# Swaps in a nanobody against a DUF3853 protein

A tyrosine sits in a loop of the target, a DUF3853 family protein from Elizabethkingia, with two aspartates just beyond it and helices nearby. The binder facing this site is a nanobody. All structures here are modelled, so every effect on binding is a prediction, not a measurement.

Target sequence: MSSIIVLTVEQLEELTENIVAKTLERISPKNDITEKHFKGMKGLAKALGCSVTKAQEIKNTGYLDDVLFVIGNRISGEVSNVKNEYQKNELIISKTIIKQKTVKAATKTA

Starting nanobody: EVQLVESGGGLVQPGGSLRLSCAASGFEFERMRMYWVRQAPGKGLEWVSEIKANNGETKYPQSVRGRFTISRDNAKNTLYLQMNSLRPEDTAVYYCAKKDPMGDGPNYDPRSLVRGQGTLVTVSS

A model of the two together, with the target as the first chain:
């Protein structure tokens, strides 16, 4: 009297992946935040919403160091932590970058 | 202008104690991770301690762990190093340091940090 539907492990995995993919598309089609963590300078740039060059300048100021981790040769961190730390220190980071560029310009022209 | 001015060095006998101070200015000290590094005669720079700005977490190499304590007073923009159970091999110029925005090196390399002029600690009987 009852029907049994039998799926292979592969069919179940494929169905699950399809459901997750469709769900993600519907929930966050324009979401700027898609992951909790970032890796590398490209990841940091994406987390901060800027170019890789700008992200490197920001990192070099040292004001994000407490929310950055180094694993091997790459930085990583939590997206929310670096965004919050950047916002908290944005003015001093900007001032430090401007001062740094002035020093570099003077050194090259000398 | 960034300034880091170390003080408190001197001559002390083995087993003795000293407390070093570093007056900081020209940057947001309370938001900056800080370091102590040292250079023994005829040797390179060696990392000695670090302290985070956000939570005060500290780190030490095995050579000084349990004997040295880094601390900071953000109200006074001052970094400290308490050195206990001093040994002759602790003889060095000690420098307070921070991240160099001009540097290309990694944070853990003491040569890539901005340092003050240093204070000499001599441990001798």
């Amino acid at each position: 009297m009852s029907s049994i539907i039998v799926l292979t492990v592969e069919q179940l995995e494929e169905l699950t992946e399809n459901i997750v993919a469709k769900t993600l598309e519907r929930i966050s089609p324009k979401n700027d935040i898609t992951e909790k963590h970032f890796k590398g300078m490209k990841g940091l740039a994406k987390a901060l919403g800027c170019s890789v060059t700008k992200a490197q300048e920001i990192k070099n100021t040292g004001y994000l160091d407490d929310v950055l981790f180094v694993i091997g040769n790459r930085i990583s961190g939590e997206v929310s932590n670096v965004k919050n730390e950047y916002q908290k220190n944005e003015l001093i980071i900007s001032k430090t970058i401007i001062k740094q560029k002035t020093v570099k310009a003077a050194t090259k022209t000398a | 202008e960034v300034q880091l001015v170390e003080s408190g060095g001197g001559l002390v006998q083995p087993g003795g104690s000293l407390r070093l101070s570093c007056a900081a200015s020209g940057f947001e000290f309370e938001r900056m991770r800080m370091y102590w590094v040292r250079q023994a005669p005829g040797k390179g720079l060696e990392w000695v301690s670090e302290i985070k700005a956000n939570n005060g977490e500290t780190k030490y190499p095995q050579s000084v762990r349990g004997r040295f304590t880094i601390s900071r007073d953000n109200a006074k923009n001052t970094l400290y190093l308490q050195m206990n159970s001093l040994r002759p091999e602790d003889t060095a110029v000690y420098y307070c340091a921070k991240k160099d925005p001009m540097g290309d090196g990694p944070n853990y390399d003491p040569r890539s940090l901005v340092r003050g002029q240093g204070t000499l600690v001599t441990v001798s009987s």

Numbering is sequential along each chain, not an antibody scheme. Every swap is in the binder, and each mutant is compared with the template, the best design so far.

## Glutamate 28 to leucine

Q: What does leucine do in place of Glu28 in CDR1?

A: It is expected to help, and this mutant becomes the template. Both residues lie against target Tyr63 and Ile92, with a backbone hydrogen bond to Tyr63. Those hydrophobic neighbours probably suit leucine better than a carboxylate.

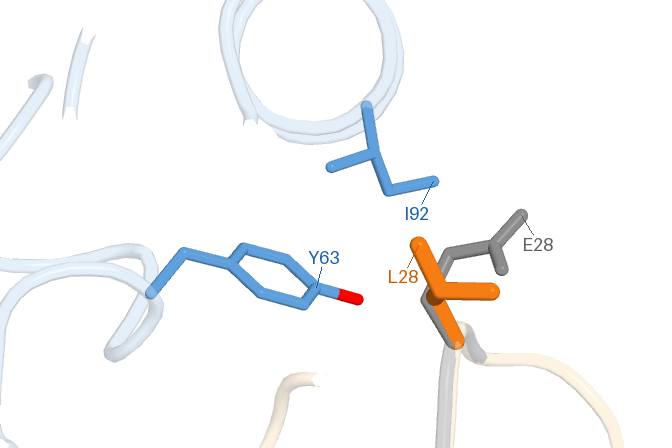
Glutamate 28 (gray) to leucine (orange), with target Tyr63 and Ile92 (blue). Dashes in these pictures mark polar contacts in a single prediction; some don't hold up in repeat predictions, and the text doesn't count them.

## Leucine 28 to glutamate, asparagine 54 to serine

Q: What if Glu28 returns alongside Ser54 in CDR2?

A: Computed binding goes down. Ser54 adds a hydrogen bond to target Asp66, but charge returns beside target Ile92, and binder Glu1 loses its salt bridge to target Lys99. This pair cannot separate the swaps' effects.

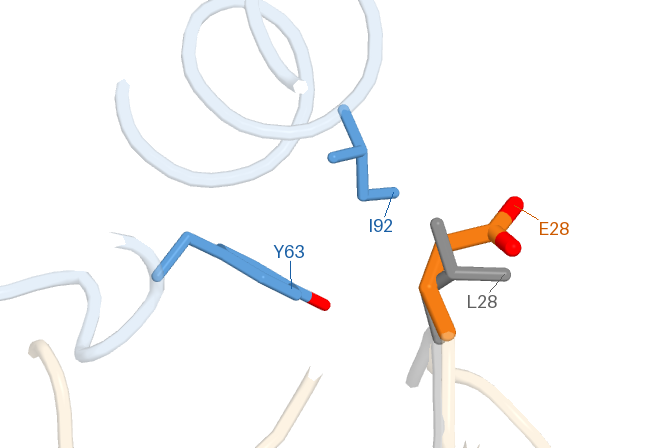
Leucine 28 to glutamate, beside target Tyr63 and Ile92.

## Asparagine 54 to arginine

Q: How does arginine fare at position 54?

A: Predicted binding is about the same, so the template stays. Arg54 reaches target Val67 and forms a salt bridge with target Glu85, while binder Glu1 loses its own. New contacts need not bring a net gain.

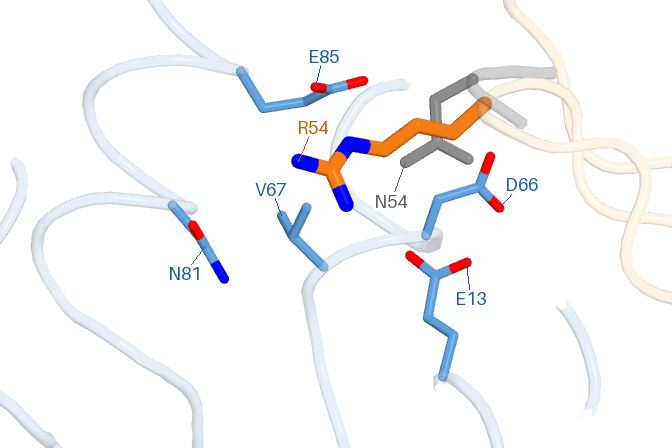
Asparagine 54 to arginine, near target Asp66, Val67 and Glu85.

## Methionine 32 to tyrosine

Q: Can tyrosine replace Met32 in CDR1?

A: The swap is expected to hurt badly. Met32 rests on target Gly62 and Tyr63, whereas the mutant cannot be placed reliably. A rigid ring may not fit where flexible methionine does.

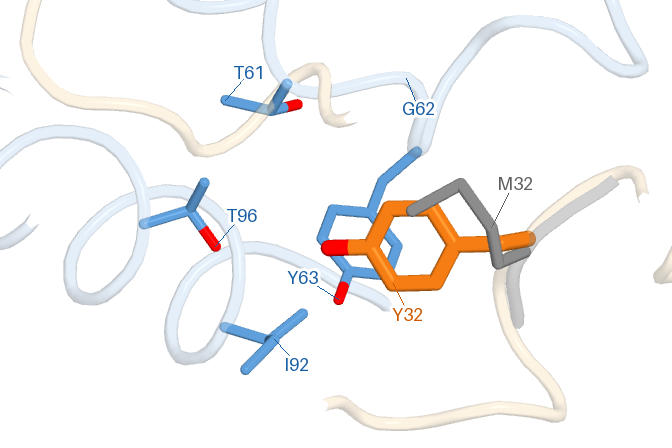
Methionine 32 to tyrosine, overlaid on the template's pose near target Gly62 and Tyr63.

## Methionine 32 to histidine

Q: What about histidine, a smaller ring?

A: This is a far poorer predicted binder, with no dependable pose. Both rings are more polar and less pliable than methionine, and either property could matter against target Gly62 and Tyr63.

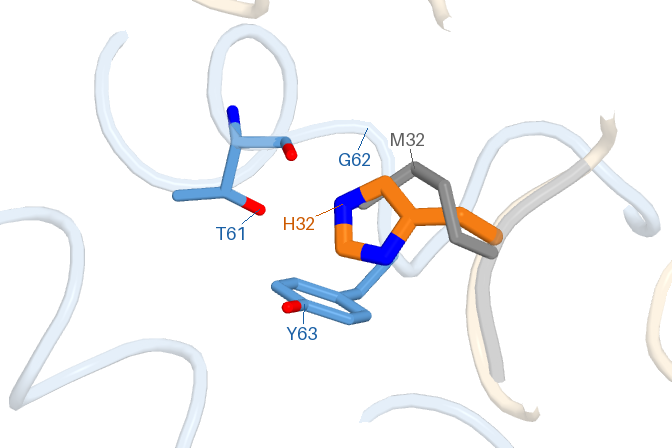
Methionine 32 to histidine, overlaid near target Thr61, Gly62 and Tyr63.

## Asparagine 54 to leucine, asparagine 55 to aspartate

Q: What do Leu54 and Asp55 do together?

A: Computed binding goes up, and both enter the template. Leu54 keeps asparagine's contact and backbone hydrogen bond with target Asp66, while position 55 has no lasting partner before or after. Binder Glu1 loses its salt bridge. The contacts neither explain the gain nor credit either swap.

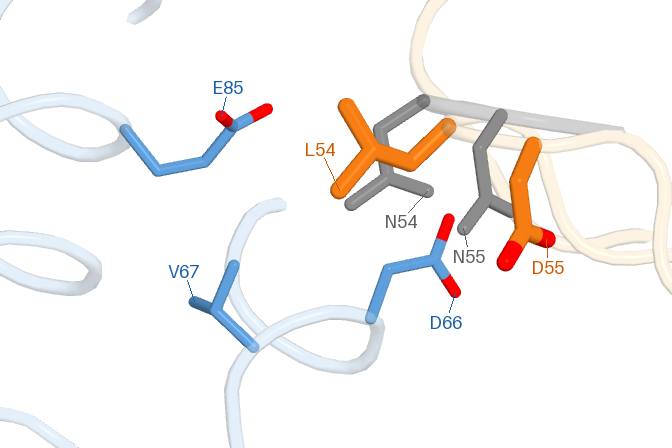
Asparagine 54 to leucine and asparagine 55 to aspartate, with target Asp66, Val67 and Glu85.

## Arginine 31 to histidine

Q: Can histidine stand in for Arg31 in CDR1?

A: The mutant is expected to be a much weaker binder. Arg31 lies against target Tyr63 and Asn89 and hydrogen-bonds to the latter. Histidine may lack the reach, though its pose is too uncertain to tell.

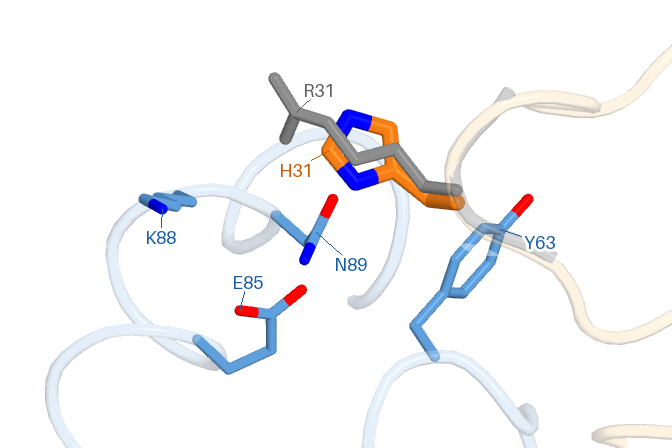
Arginine 31 to histidine, overlaid near target Tyr63, Lys88 and Asn89.

## Arginine 31 to glycine, methionine 102 to histidine

Q: What happens with Gly31 plus His102 in CDR3?

A: Computed binding drops steeply, and no convincing complex emerges. Glycine removes the side chain that met target Asn89, while histidine replaces a methionine lying along target Gln100, Val103 and Lys104. Either swap could contribute.

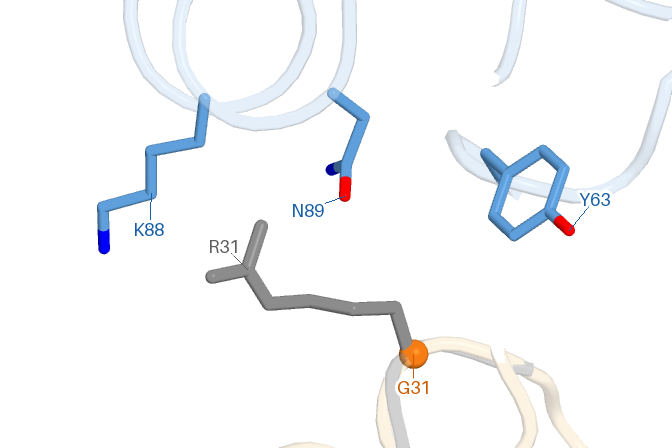
Arginine 31 to glycine, overlaid near target Tyr63, Lys88 and Asn89.

## Leucine 28 to glutamate

Q: What does Glu28 do on its own in this template?

A: It makes a poorer predicted binder. Contacts with target Tyr63 and Ile92 persist, though binder Arg31 no longer rests against target Asn89. The likely cost is partly shielding a charge from water.

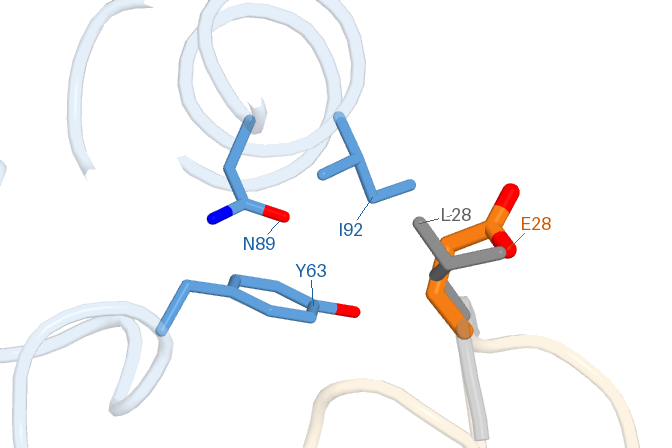
Leucine 28 to glutamate, with target Tyr63, Asn89 and Ile92.

## Lysine 52 to asparagine

Q: How does asparagine compare with Lys52 in CDR2?

A: Predicted binding is far weaker, and the mutant's placement is uncertain. Lys52 leans on target Asp66, so its length and positive charge may both suit this acidic patch, even without a modelled salt bridge.

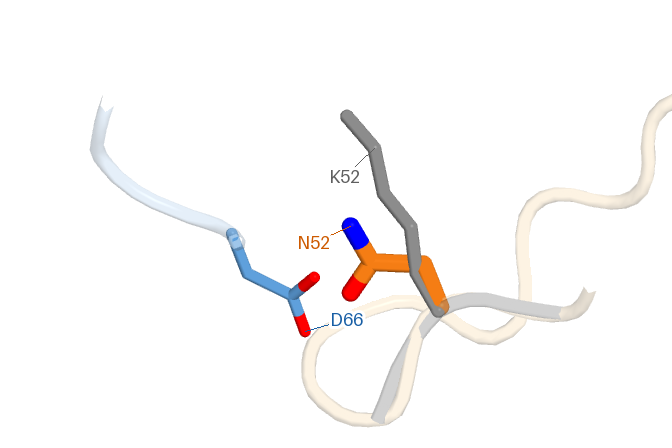
Lysine 52 to asparagine, overlaid beside target Asp66.

## Arginine 31 to lysine, asparagine 107 to leucine

Q: What comes of pairing Lys31 with Leu107 in CDR3?

A: Together they are expected to hurt greatly. Lys31 still touches target Tyr63 but loses the hydrogen bond to target Asn89. Leu107 trades a hydrogen bond to target Asp65 for contact with target Val70. Either missing bond may matter.

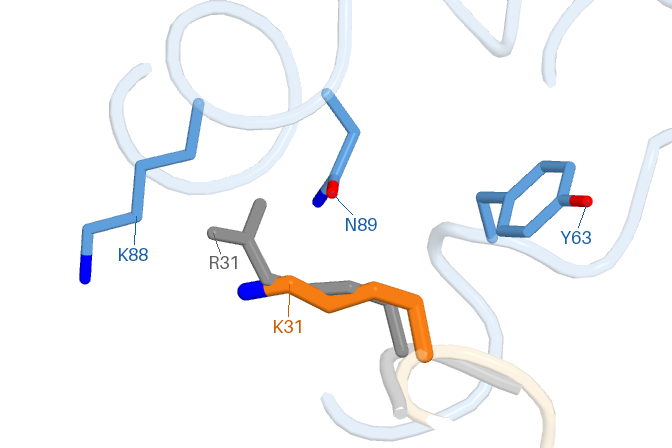
Arginine 31 to lysine, with target Tyr63, Lys88 and Asn89.

## Arginine 31 to serine

Q: Does a small, polar serine suit position 31?

A: Computed binding falls sharply, leaving no trustworthy pose. Serine can donate a hydrogen bond, but is probably too short to span target Tyr63 and Asn89 as arginine does.

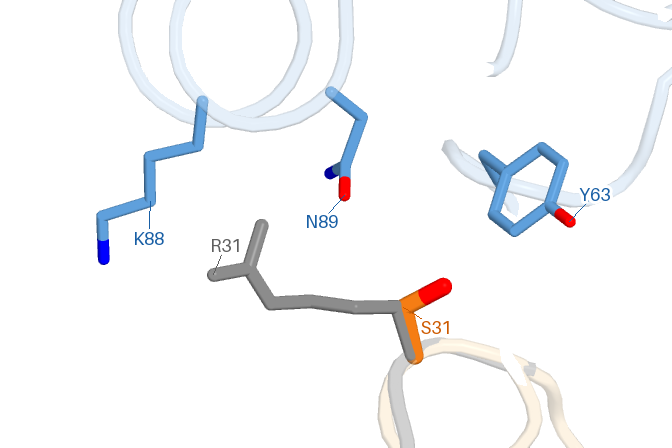
Arginine 31 to serine, overlaid near target Tyr63, Lys88 and Asn89.

## Leucine 28 to aspartate

Q: How does aspartate fare in place of Leu28?

A: It gives a much poorer predicted binder. Its own contacts match leucine's, but binder Arg31 again stops resting on target Asn89. Being shorter than glutamate, aspartate may struggle more to turn its charge toward water.

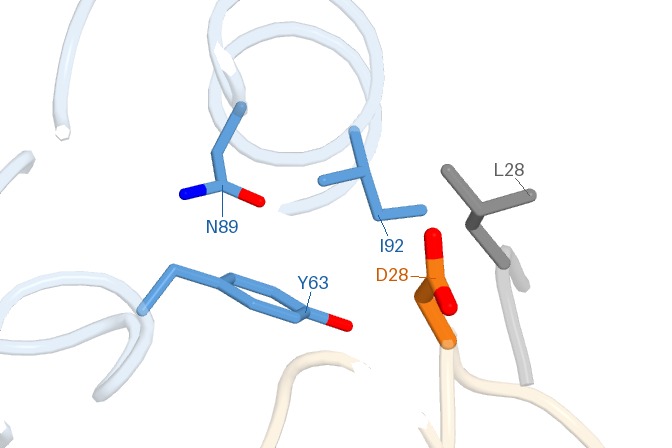
Leucine 28 to aspartate, with target Tyr63, Asn89 and Ile92.

## Leucine 54 to histidine

Q: What if histidine takes position 54?

A: Computed binding goes down. The backbone hydrogen bond to target Asp66 survives, but the close fit against that residue is lost, perhaps because the ring adapts less readily than the other side chains tried.

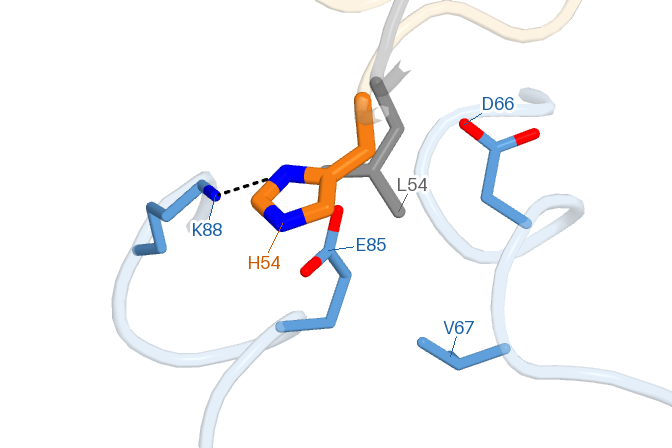
Leucine 54 to histidine, near target Asp66, Val67 and Glu85.

## Arginine 33 to tyrosine

Q: Can tyrosine replace Arg33 in CDR1?

A: A far weaker binder is expected, with no reliable pose. Arg33 hydrogen-bonds to the backbone of target Asp65 and forms a salt bridge with target Asp66. Neutral tyrosine cannot supply that charge pairing, which likely matters.

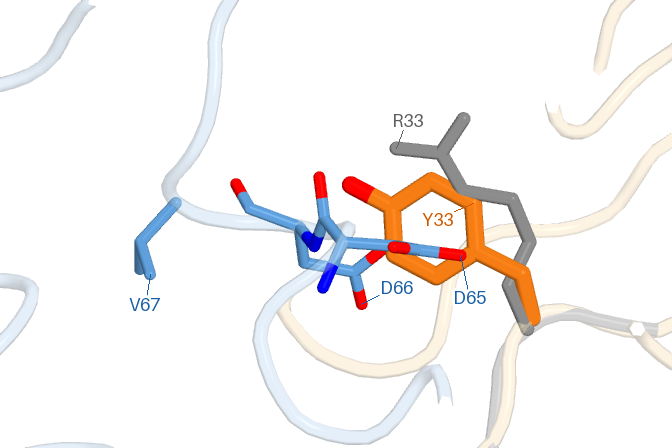
Arginine 33 to tyrosine, overlaid near target Asp65, Asp66 and Val67.

## Arginine 33 to glutamate

Q: What does reversing that charge with glutamate do?

A: It is expected to hurt severely, and the complex cannot be modelled with confidence. Where arginine complements target Asp65 and Asp66, glutamate would probably repel them.

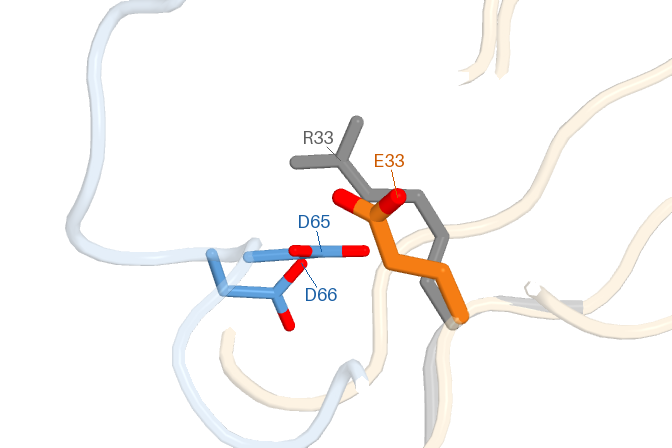
Arginine 33 to glutamate, overlaid beside target Asp65 and Asp66.

## Glycine 103 to serine

Q: What does serine do in place of Gly103 in CDR3?

A: The mutant is a better predicted binder and becomes the template. Like glycine, serine only grazes target Asn60. However, binder Asp104 now meets target Gln56 and hydrogen-bonds to Asn60, binder Leu54 reaches target Glu85, and binder Lys99 no longer sits near the like charge of target Lys59. Binder Arg31 loses some contact with target Asn89 but keeps its hydrogen bond. Serine may act indirectly, by reshaping the loop.

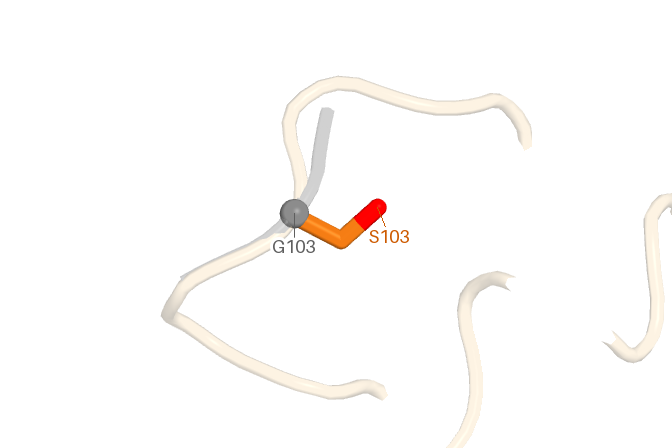
Glycine 103 to serine, with no target residue near enough to draw.

## What the target wants

The best design carries Leu28, Leu54, Asp55 and Ser103, and is a far better predicted binder than the start, with a confidently modelled interface.

Final nanobody: EVQLVESGGGLVQPGGSLRLSCAASGFLFERMRMYWVRQAPGKGLEWVSEIKALDGETKYPQSVRGRFTISRDNAKNTLYLQMNSLRPEDTAVYYCAKKDPMSDGPNYDPRSLVRGQGTLVTVSS

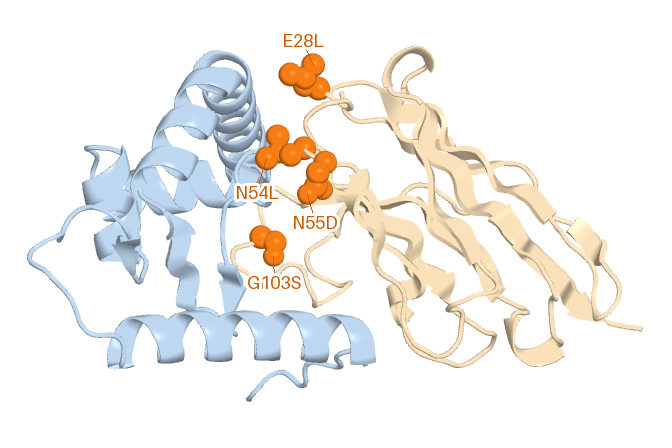
The final complex, with the target pale blue, the binder pale orange and side chains that differ from the start as orange spheres.

Around target Tyr63, the predictions favor a binder with hydrophobic Leu28, flexible Met32 and a long Arg31 that also hydrogen-bonds to target Asn89. Opposite target Asp65 and Asp66, they favor positive Arg33 and Lys52. Nearby, binder positions 53 and 54 supply backbone hydrogen bonds, and Leu54 and Asp55 are favored as a pair.

In CDR3, the predictions prefer Ser103, with Asp104 engaging target Asn60. Binder Met102 and Asn107 also touch the target, though neither is tested alone.

The swaps to avoid, by these predictions, are acids at binder position 28, rings at 32, histidine at 54, shorter side chains at 31, and loss of positive charge at 33 or 52.